# Side-chain replacements in a minibinder against a Branchiostoma fatty-acid binding protein

The target is the cytosolic fatty-acid binding proteins domain-containing protein from Branchiostoma.

Target sequence: MSITDINGSWKVSGHENFEAFLKEAGIPQEHWEHMKTGSAKYTVTQDGDSVTLVEADTDGAHTATNTFKLGQEFDKKGIDGKTRKATITFSGGVLTITVPDMGNGKKGVFTKQPSGDTMTEVRPHQITMIYNKVQYPLANYSPSITVLISP

Starting minibinder: SEEEEEEEDDRLLLTVLGLLLEYVETGEFDAEAFRSIAEEIKNPKKRRAVERLIERLEAIEAAEEAAQ

Here is the predicted structure of the unmutated complex.
């Protein structure tokens, strides 16, 4: 298994604990299906000890590029435009992103594990997202605030 | 006008949903960002709905902190 196994475009095809979280947060059910929709694009390249990761939503509206060494803390720019201290490791086929302070003193841990054309992502709140690899972005089905607000 | 207030309130609700999506994706809860938006919402029912959302998210965060 190689860190480049995460490369490609991915669309959410399943989830675990997501609806339980949305219910606990009191989010109205009319938003659930849209909030469970998602896509991601990753491009990982290596040059010696340096790893470059490009993250994007699949319609390219938001992107982030980071260059780092595995296991060494760095200032990571998220797709949300925020910069946080992070350490990224890769072990046993699992890419782990550890953020010591998500901005409230709370640690964030994210895992991404590709297996062929499927990828499993574990987020905070024990939310698991399951993705299938796609050949091209699924335009007009990416999460959009305008779609969530429109009647 | 009433129409202008509803349009601005809808834009503010759009921002709230964006903050919520970021929270679900990252786990970062920025309570002050949510509160800032809630304070600008003119419709009292919509403002109170956002305030209740904030209260629920704070309860989730507190429960997770206690479990660490």
């Amino acid at each position: 298994m190689s860190i480049t196994d995460i490369n490609g475009s991915w669309k959410v095809s399943g989830h675990e604990n997501f609806e339980a979280f949305l219910k606990e947060a009191g989010i109205p059910q009319e938003h659930w299906e849209h909030m469970k929709t998602g896509s991601a694009k990753y491009t990982v390249t290596q040059d010696g000890d340096s790893v470059t990761l490009v993250e994007a939503d699949t319609d390219g509206a938001h992107t982030a590029t980071n260059t780092f060494k595995l296991g060494q803390e760095f200032d990571k720019k998220g797709i949300d435009g925020k910069t946080r201290k992070a350490t990224i490791t890769f072990s046993g086929g699992v890419l782990t992103i550890t953020v010591p302070d998500m901005g409230n003193g709370k640690k964030g841990v994210f895992t991404k594990q590709p297996s062929g054309d499927t990828m499993t992502e574990v987020r905070p709140h024990q939310i698991t997202m399951i993705y299938n690899k796609v050949q091209y972005p699924l335009a007009n089905y990416s999460p959009s605030i305008t779609v969530l607000i429109s009647p | 006008s009433e129409e202008e207030e509803e349009e601005e309130d809808d834009r503010l609700l759009l921002t709230v949903l964006g903050l919520l999506l970021e929270y679900v994706e990252t786990g970062e809860f920025d309570a002050e960002a949510f509160r800032s938006i809630a304070e600008e919402i003119k419709n009292p029912k919509k403002r109170r709905a956002v305030e209740r959302l904030i209260e629920r998210l704070e309860a989730i965060e507190a429960a997770e902190e206690a479990a660490q």

Every structure and binding outcome described here comes from computational prediction, not from measurement.

1. The starting design is the first template, and the first replacement is I60R. Binder I60, in helix 3, rests against target F21, E24 and A25. Computed binding goes down sharply, and the template is unchanged. The variant cannot be placed reliably on the target, so its contacts are unknown. A long, charged arginine probably suits the nonpolar surface of F21 and A25 poorly, even with an acidic residue nearby.

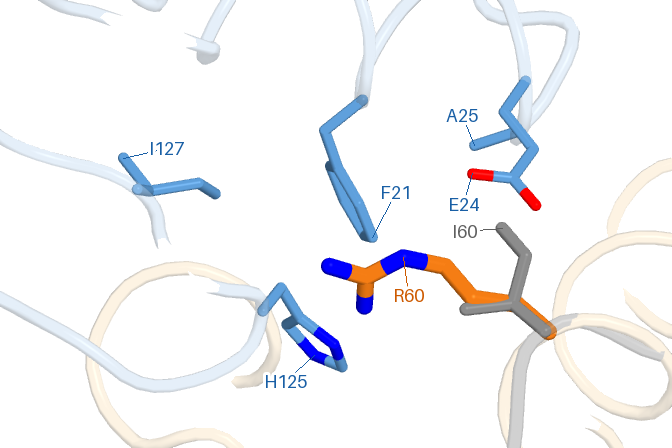
I60R laid onto the template's pose near target F21, E24 and A25, with the old side chain gray, the new one orange and target residues blue. Only one of the repeated predictions is pictured each time, with dashes for its possible hydrogen bonds; some don't hold up in repeat predictions, and the text doesn't count them.

2. R56Y changes a helix 3 arginine that lies against target A25 and G26. The variant is expected to be a weaker binder and is set aside. No dependable binding arrangement emerges. One possibility is that the long, flexible arginine follows the surface of these small target residues better than a rigid ring can.

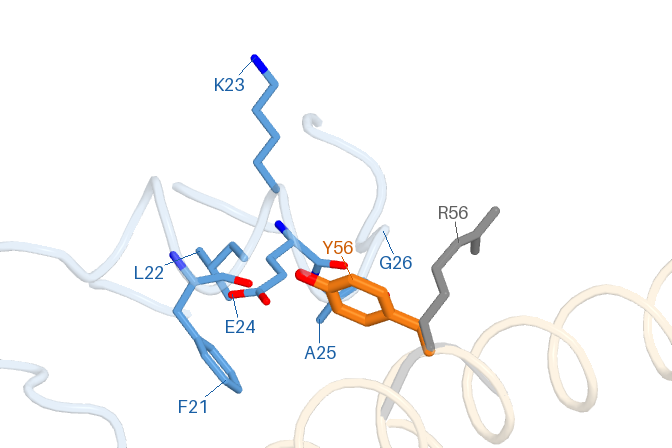
R56Y laid onto the template's pose, with target E24, A25 and G26.

3. V24I adds a carbon to a helix 1 valine that touches target F18 and F21. The modelled interaction gets stronger, and this variant becomes the template. Isoleucine meets the same aromatic rings, while binder L53 gains contact with target A25. The larger side chain probably fills the hydrophobic space more fully while keeping valine's branching near the backbone.

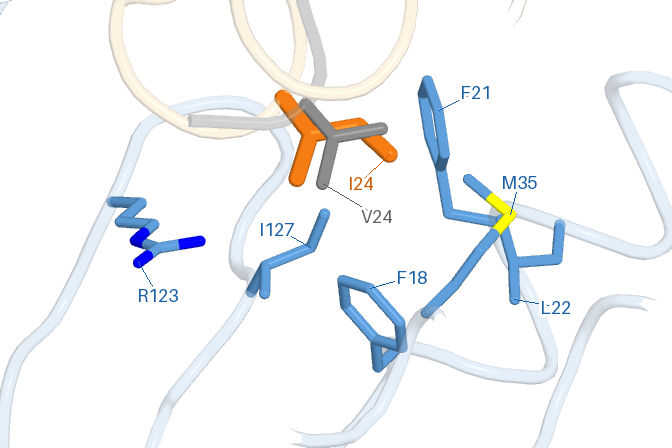
V24I among target F18, F21, L22 and I127.

4. L57I alters a helix 3 leucine that only grazes target F21 and A25. Computed binding is about the same, so the template keeps L57. The isoleucine brushes A25 alone, and binder L17 picks up contact with target I149. Exchanging similar nonpolar side chains seems to matter little at so loose a contact.

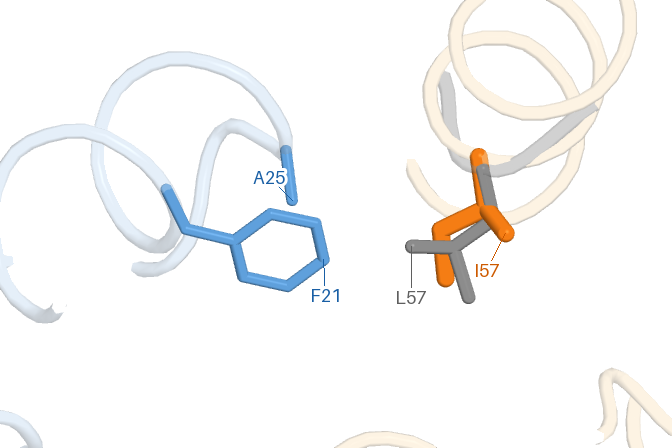
L57I beside target F21 and A25.

5. T26Y/Q68E combines replacements in helix 1 and at the binder's C-terminus. T26 lightly touches target D80, R84, M102, F110 and P124, whereas Q68 has no lasting contact with the target. The pair is computed to be unfavorable and is dropped. The prediction gives no trustworthy placement, and this variant alone cannot separate the effects, although position 26 is the likelier cause because it lies at the interface.

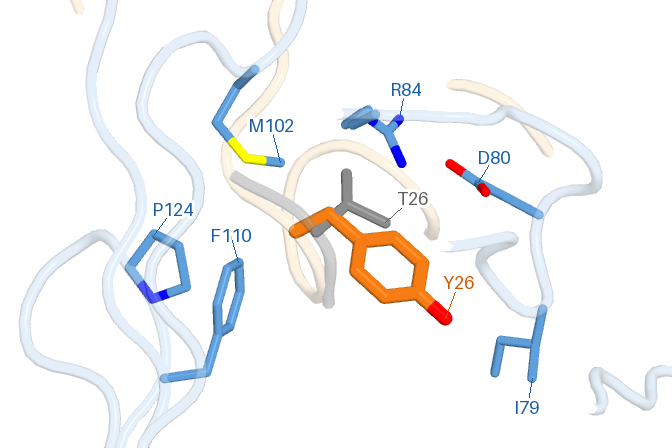
T26Y from the paired replacement, with target D80, R84, M102, F110 and P124.

6. T26Y is now made alone, replacing the same lightly touching threonine. Computed binding goes down, and T26 stays. Despite its size, the tyrosine only skims target I79, D80, M102, F110 and P124. Binder L21 also loses contact with target I145, and binder L53 with target A25. The tyrosine is therefore unfavorable in the model even without Q68E, perhaps because its ring nudges the binder without finding a snug site.

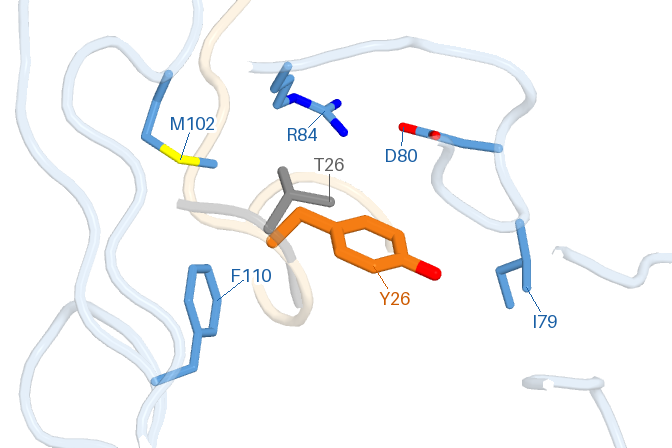
T26Y alone, near target I79, D80, R84, M102 and F110.

7. E28P replaces a binder loop glutamate that forms salt bridges with target K82 and R84 and leans on target M102. The modelled interaction gets weaker, and the template is retained. Proline keeps the M102 contact but cannot form salt bridges, and binder L14 takes over from L21 against target I145. The lost charge pairs need not be the cause: proline also restricts the backbone and removes its amide hydrogen, which may not suit this loop.

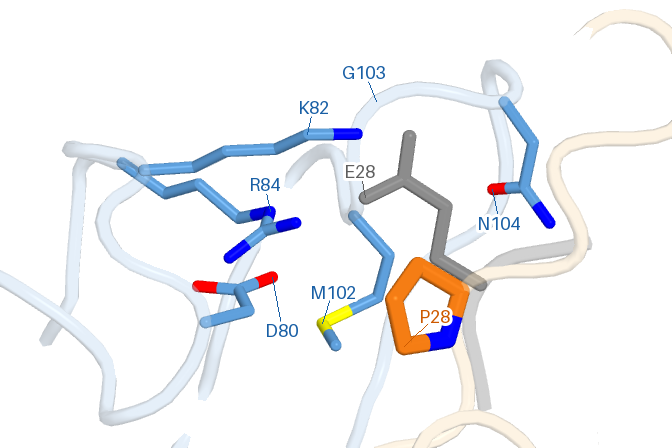
E28P with target K82, R84, M102 and N104.

8. E28V/E61D removes the same loop glutamate and shortens a helix 3 glutamate that pairs with target K106. Computed binding goes up, and both replacements join V24I in the template. V28 gives up the salt bridges and nestles against target M102 and N104, while D61 still pairs with K106. Binder T26 now settles on M102, the hydrogen bond between binder Y23 and target H125 becomes a backbone one, and binder L21 leaves target I145. Compact nonpolar packing may make up for the lost charge pairs, but neither replacement can be credited alone.

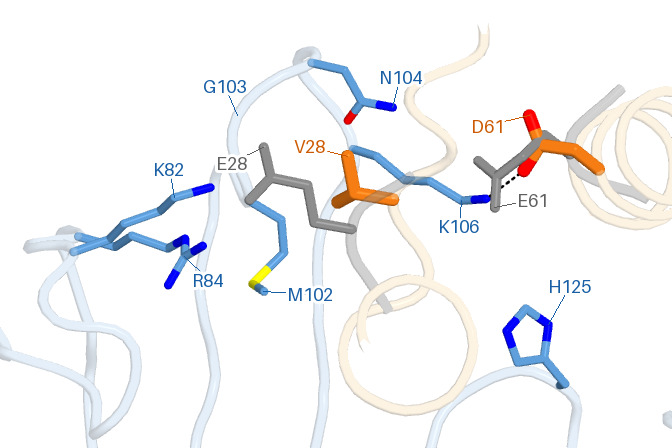
E28V/E61D with target K82, R84, M102, N104 and K106.

9. In L20I/Y23T/V50M, the first two replacements fall in helix 1. Binder L20 contacts target I27 and M35, and Y23 lies against target F21 and H125, with a backbone hydrogen bond to the latter. V50, in helix 3, has no steady partner on the target. This variant is expected to be a weaker binder and is not kept. I20 preserves the leucine's contacts, but neither T23 nor M50 engages the target. Losing the aromatic ring is a plausible cause, and new packing of binder L57 against target F21 and A25 does not appear to compensate.

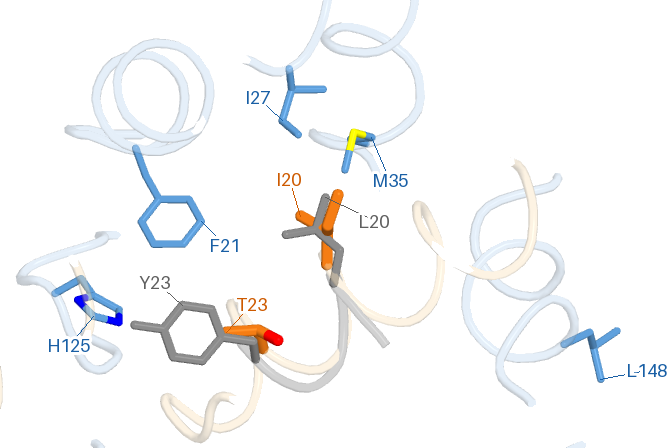
L20I and Y23T with target F21, I27, M35 and H125.

10. E64A trims a helix 3 glutamate that touches target H125 and hydrogen-bonds to it. The modelled interaction is essentially unchanged, and the template keeps E64. Alanine hardly reaches H125, while binder Y23 trades its backbone hydrogen bond to that histidine for the earlier kind. The glutamate's bond appears dispensable, perhaps because Y23 still supplies a partner.

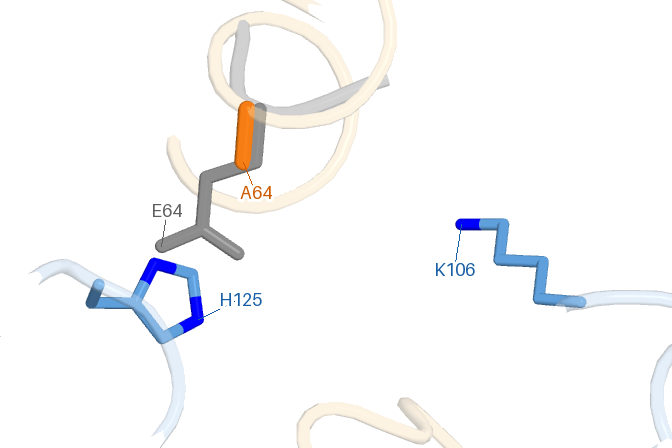
E64A near target K106 and H125.

11. V28H puts a polar ring in place of the loop valine that sits against target M102 and N104. The replacement is computed to be unfavorable, so V28 remains. Histidine contacts target M102 and G103 and hydrogen-bonds to the M102 backbone, and binder L13 reaches target I145. The new hydrogen bond may not repay the cost of stripping water from a polar group and giving up the fit against N104.

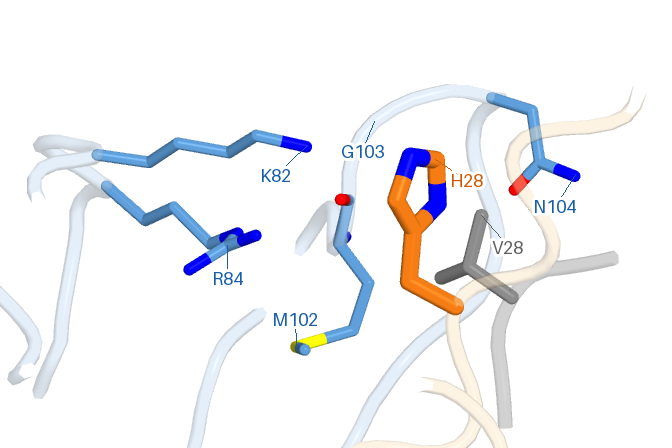
V28H with target M102, G103 and N104.

12. I60H/E64P changes two helix 3 residues: I60, which covers target F21, E24 and A25, and E64, which bonds to target H125. The modelled interaction gets much weaker, and the variant is discarded. No reliable complex is predicted. Histidine may be too polar for the site that isoleucine occupies, consistent with I60R, and proline may distort the helix in a way that alanine does not. Either or both could be responsible.

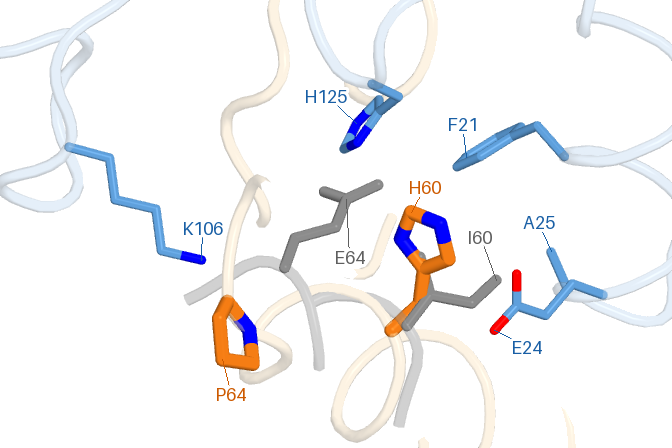
I60H/E64P with target F21, E24, A25 and H125.

13. Y23T/T26F/V28Q replaces the tyrosine lying on target F21 and H125, the threonine on target M102, and the valine on target M102 and N104. Computed binding goes down steeply, leaving the template as it is. T23 scarcely reaches the tyrosine's partners, F26 lies against target I79 and D80, and Q28 keeps M102 while hydrogen-bonding to target R84. Binder L20 loses target M35, although binder D10 and L13 gain contact with target I145. Each position has figured in an earlier unfavorable variant, so several penalties may be adding up.

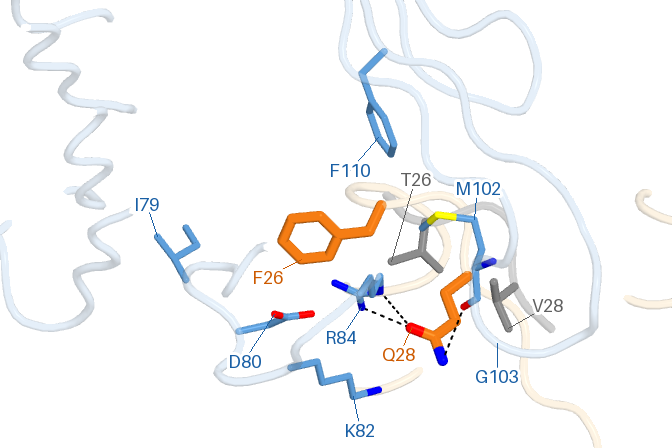
T26F and V28Q with target I79, D80, R84 and M102.

14. I24L/R56K/E64G alters the binder's contacts with target F18 and F21, with A25 and G26, and with H125, respectively. The result is expected to be a much weaker binder and is not carried forward. L24 still meets both phenylalanines, K56 keeps A25 but loses G26, and G64 has no stable contact. These modest changes do not readily explain so large a drop. Glycine may loosen helix 3, and leucine may fit the rings less closely, but neither effect is isolated.

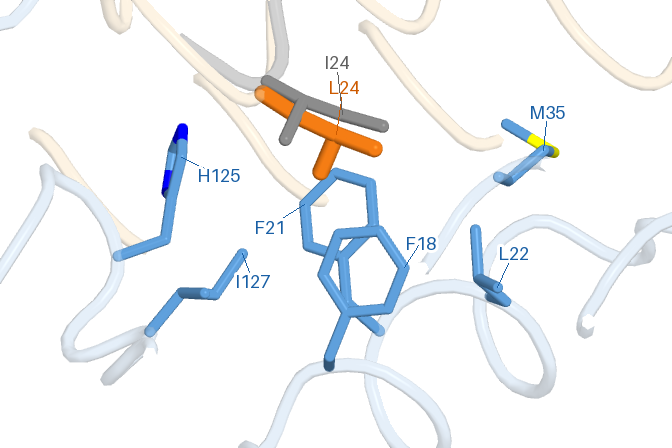
I24L among target F18, F21, L22 and I127.

15. L20V/E25R/E64A shortens the leucine on target I27 and M35, reverses the charge of a helix 1 glutamate that brushes target F110, R123 and P124, and removes the glutamate bonded to target H125. The modelled interaction gets much stronger, and all three replacements enter the template. R25 forms a salt bridge with target D80, though it also approaches the positive target R84. V20 keeps M35, and A64 only grazes H125. Binder L17 now covers target I27, binder I24 reaches target I127, and binder Y23 regains its original hydrogen bond to H125. Since E64A alone makes little difference, the gain probably comes from the new charge pair, the repacking along helix 1, or both.

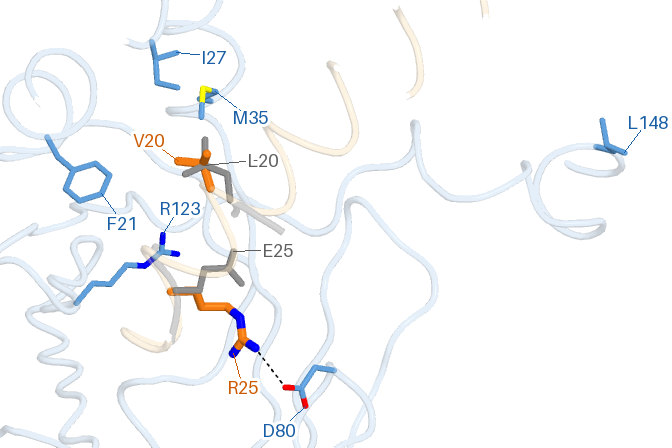
E25R and L20V with target I27, M35, D80 and R123.

16. T26F/G27E/V28H rebuilds the end of helix 1 and the following loop. In the template, T26 touches target M102, G27 lightly meets target K106 and P124, and V28 lies on target M102 and N104. The combination is computed to be strongly unfavorable and is dropped. The binder shifts on the target, with F26 against target I79 and D80, E27 against P124, and H28 making only glancing contacts. Three larger side chains may be more than this turn can accommodate in its former position.

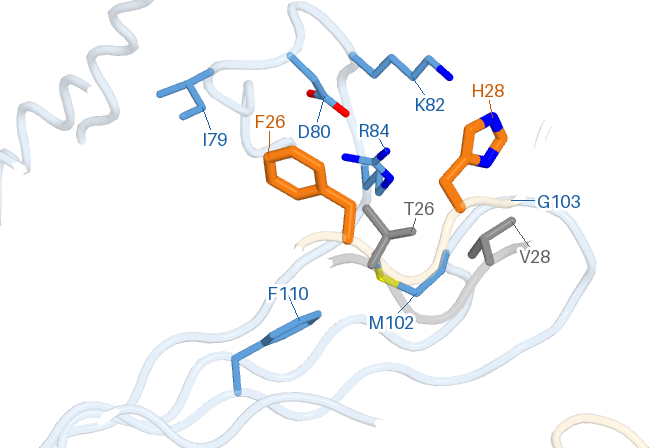
T26F and V28H with target I79, D80, K82, R84 and M102.

17. I24E/G27F/V28S replaces the isoleucine on target F18, F21 and I127, the glycine near target K106 and P124, and the valine on target M102 and N104. Computed binding goes down, and the template stands. E24 keeps the isoleucine's neighbors and adds a salt bridge to target R123. F27 spreads over a target surface that includes M102, F110, P124 and H125, and S28 hydrogen-bonds to target R84. Meanwhile, binder T26 loses M102 and binder L57 loses F21. The cost of placing a charge among hydrophobic residues, together with the lost packing, may outweigh the added contacts.

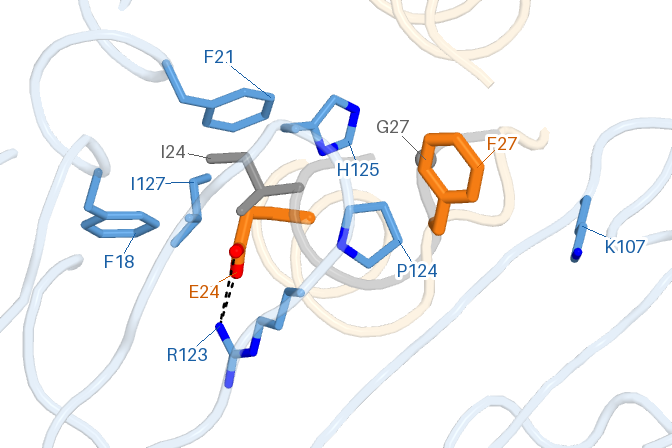
I24E and G27F with target F18, F21, R123, P124 and I127.

18. R25E restores the original glutamate in place of the arginine that pairs with target D80 near target R84. The variant is expected to be a weaker binder, so R25 is kept. E25 rests against target R123 and forms a salt bridge with it instead. This single replacement shows that arginine contributes to the predicted gain in variant 15. Either charge finds a partner, but pairing with D80 may be worth more because that target residue also lies near the negative binder E22.

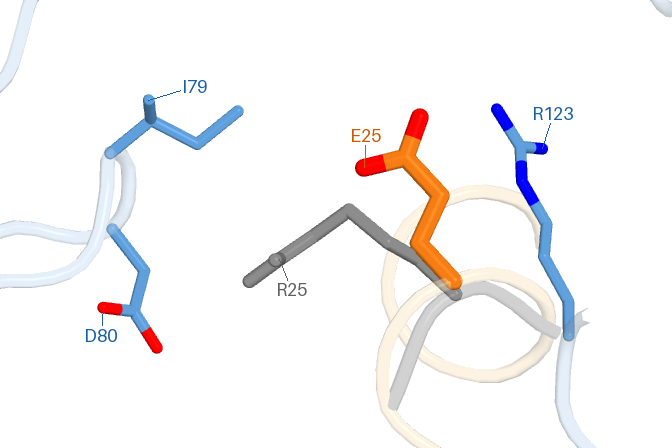
R25E with target I79, D80 and R123.

The best design overall is variant 15, which carries L20V/V24I/E25R/E28V/E61D/E64A and is expected to be a much stronger binder than the starting design.

Final sequence: SEEEEEEEDDRLLLTVLGLVLEYIRTGVFDAEAFRSIAEEIKNPKKRRAVERLIERLEAIDAAAEAAQ

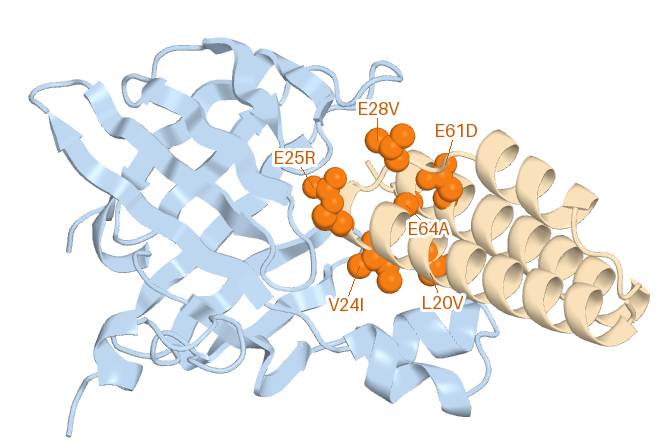
The whole final complex, with the target pale blue, the binder pale orange and side chains that differ from the start as orange spheres.

The predictions favor a binder that covers the target's hydrophobic surface around F21 using helices 1 and 3. On helix 1, isoleucine is preferred to valine at position 24, against target F18, F21 and I127. An aromatic Y23 spans target F21 and H125, and nonpolar L17, V20 and L21 gather around target M35. On helix 3, the favored design keeps hydrophobic I60 against target F21 and A25, supported by L53 and L57, with R56 lying along target A25 and G26.

Around this core, the predictions favor arginine at binder position 25, facing target D80. An acidic residue at position 61 pairs with target K106 at either length tried. The turn beside target M102 does best with compact residues, namely binder T26, G27 and V28, while position 64 tolerates alanine.

The predictions argue against a large ring at binder position 26, tyrosine at 56, arginine at 60, and proline or histidine at 28. With less certainty, because these appear only in combinations, they also disfavor threonine at 23, a charge at 24, larger residues at 27, histidine at 60, and helix-breaking proline or glycine at 64. On this target, an added hydrogen bond or salt bridge seems to improve computed binding only when the close nonpolar fit is preserved.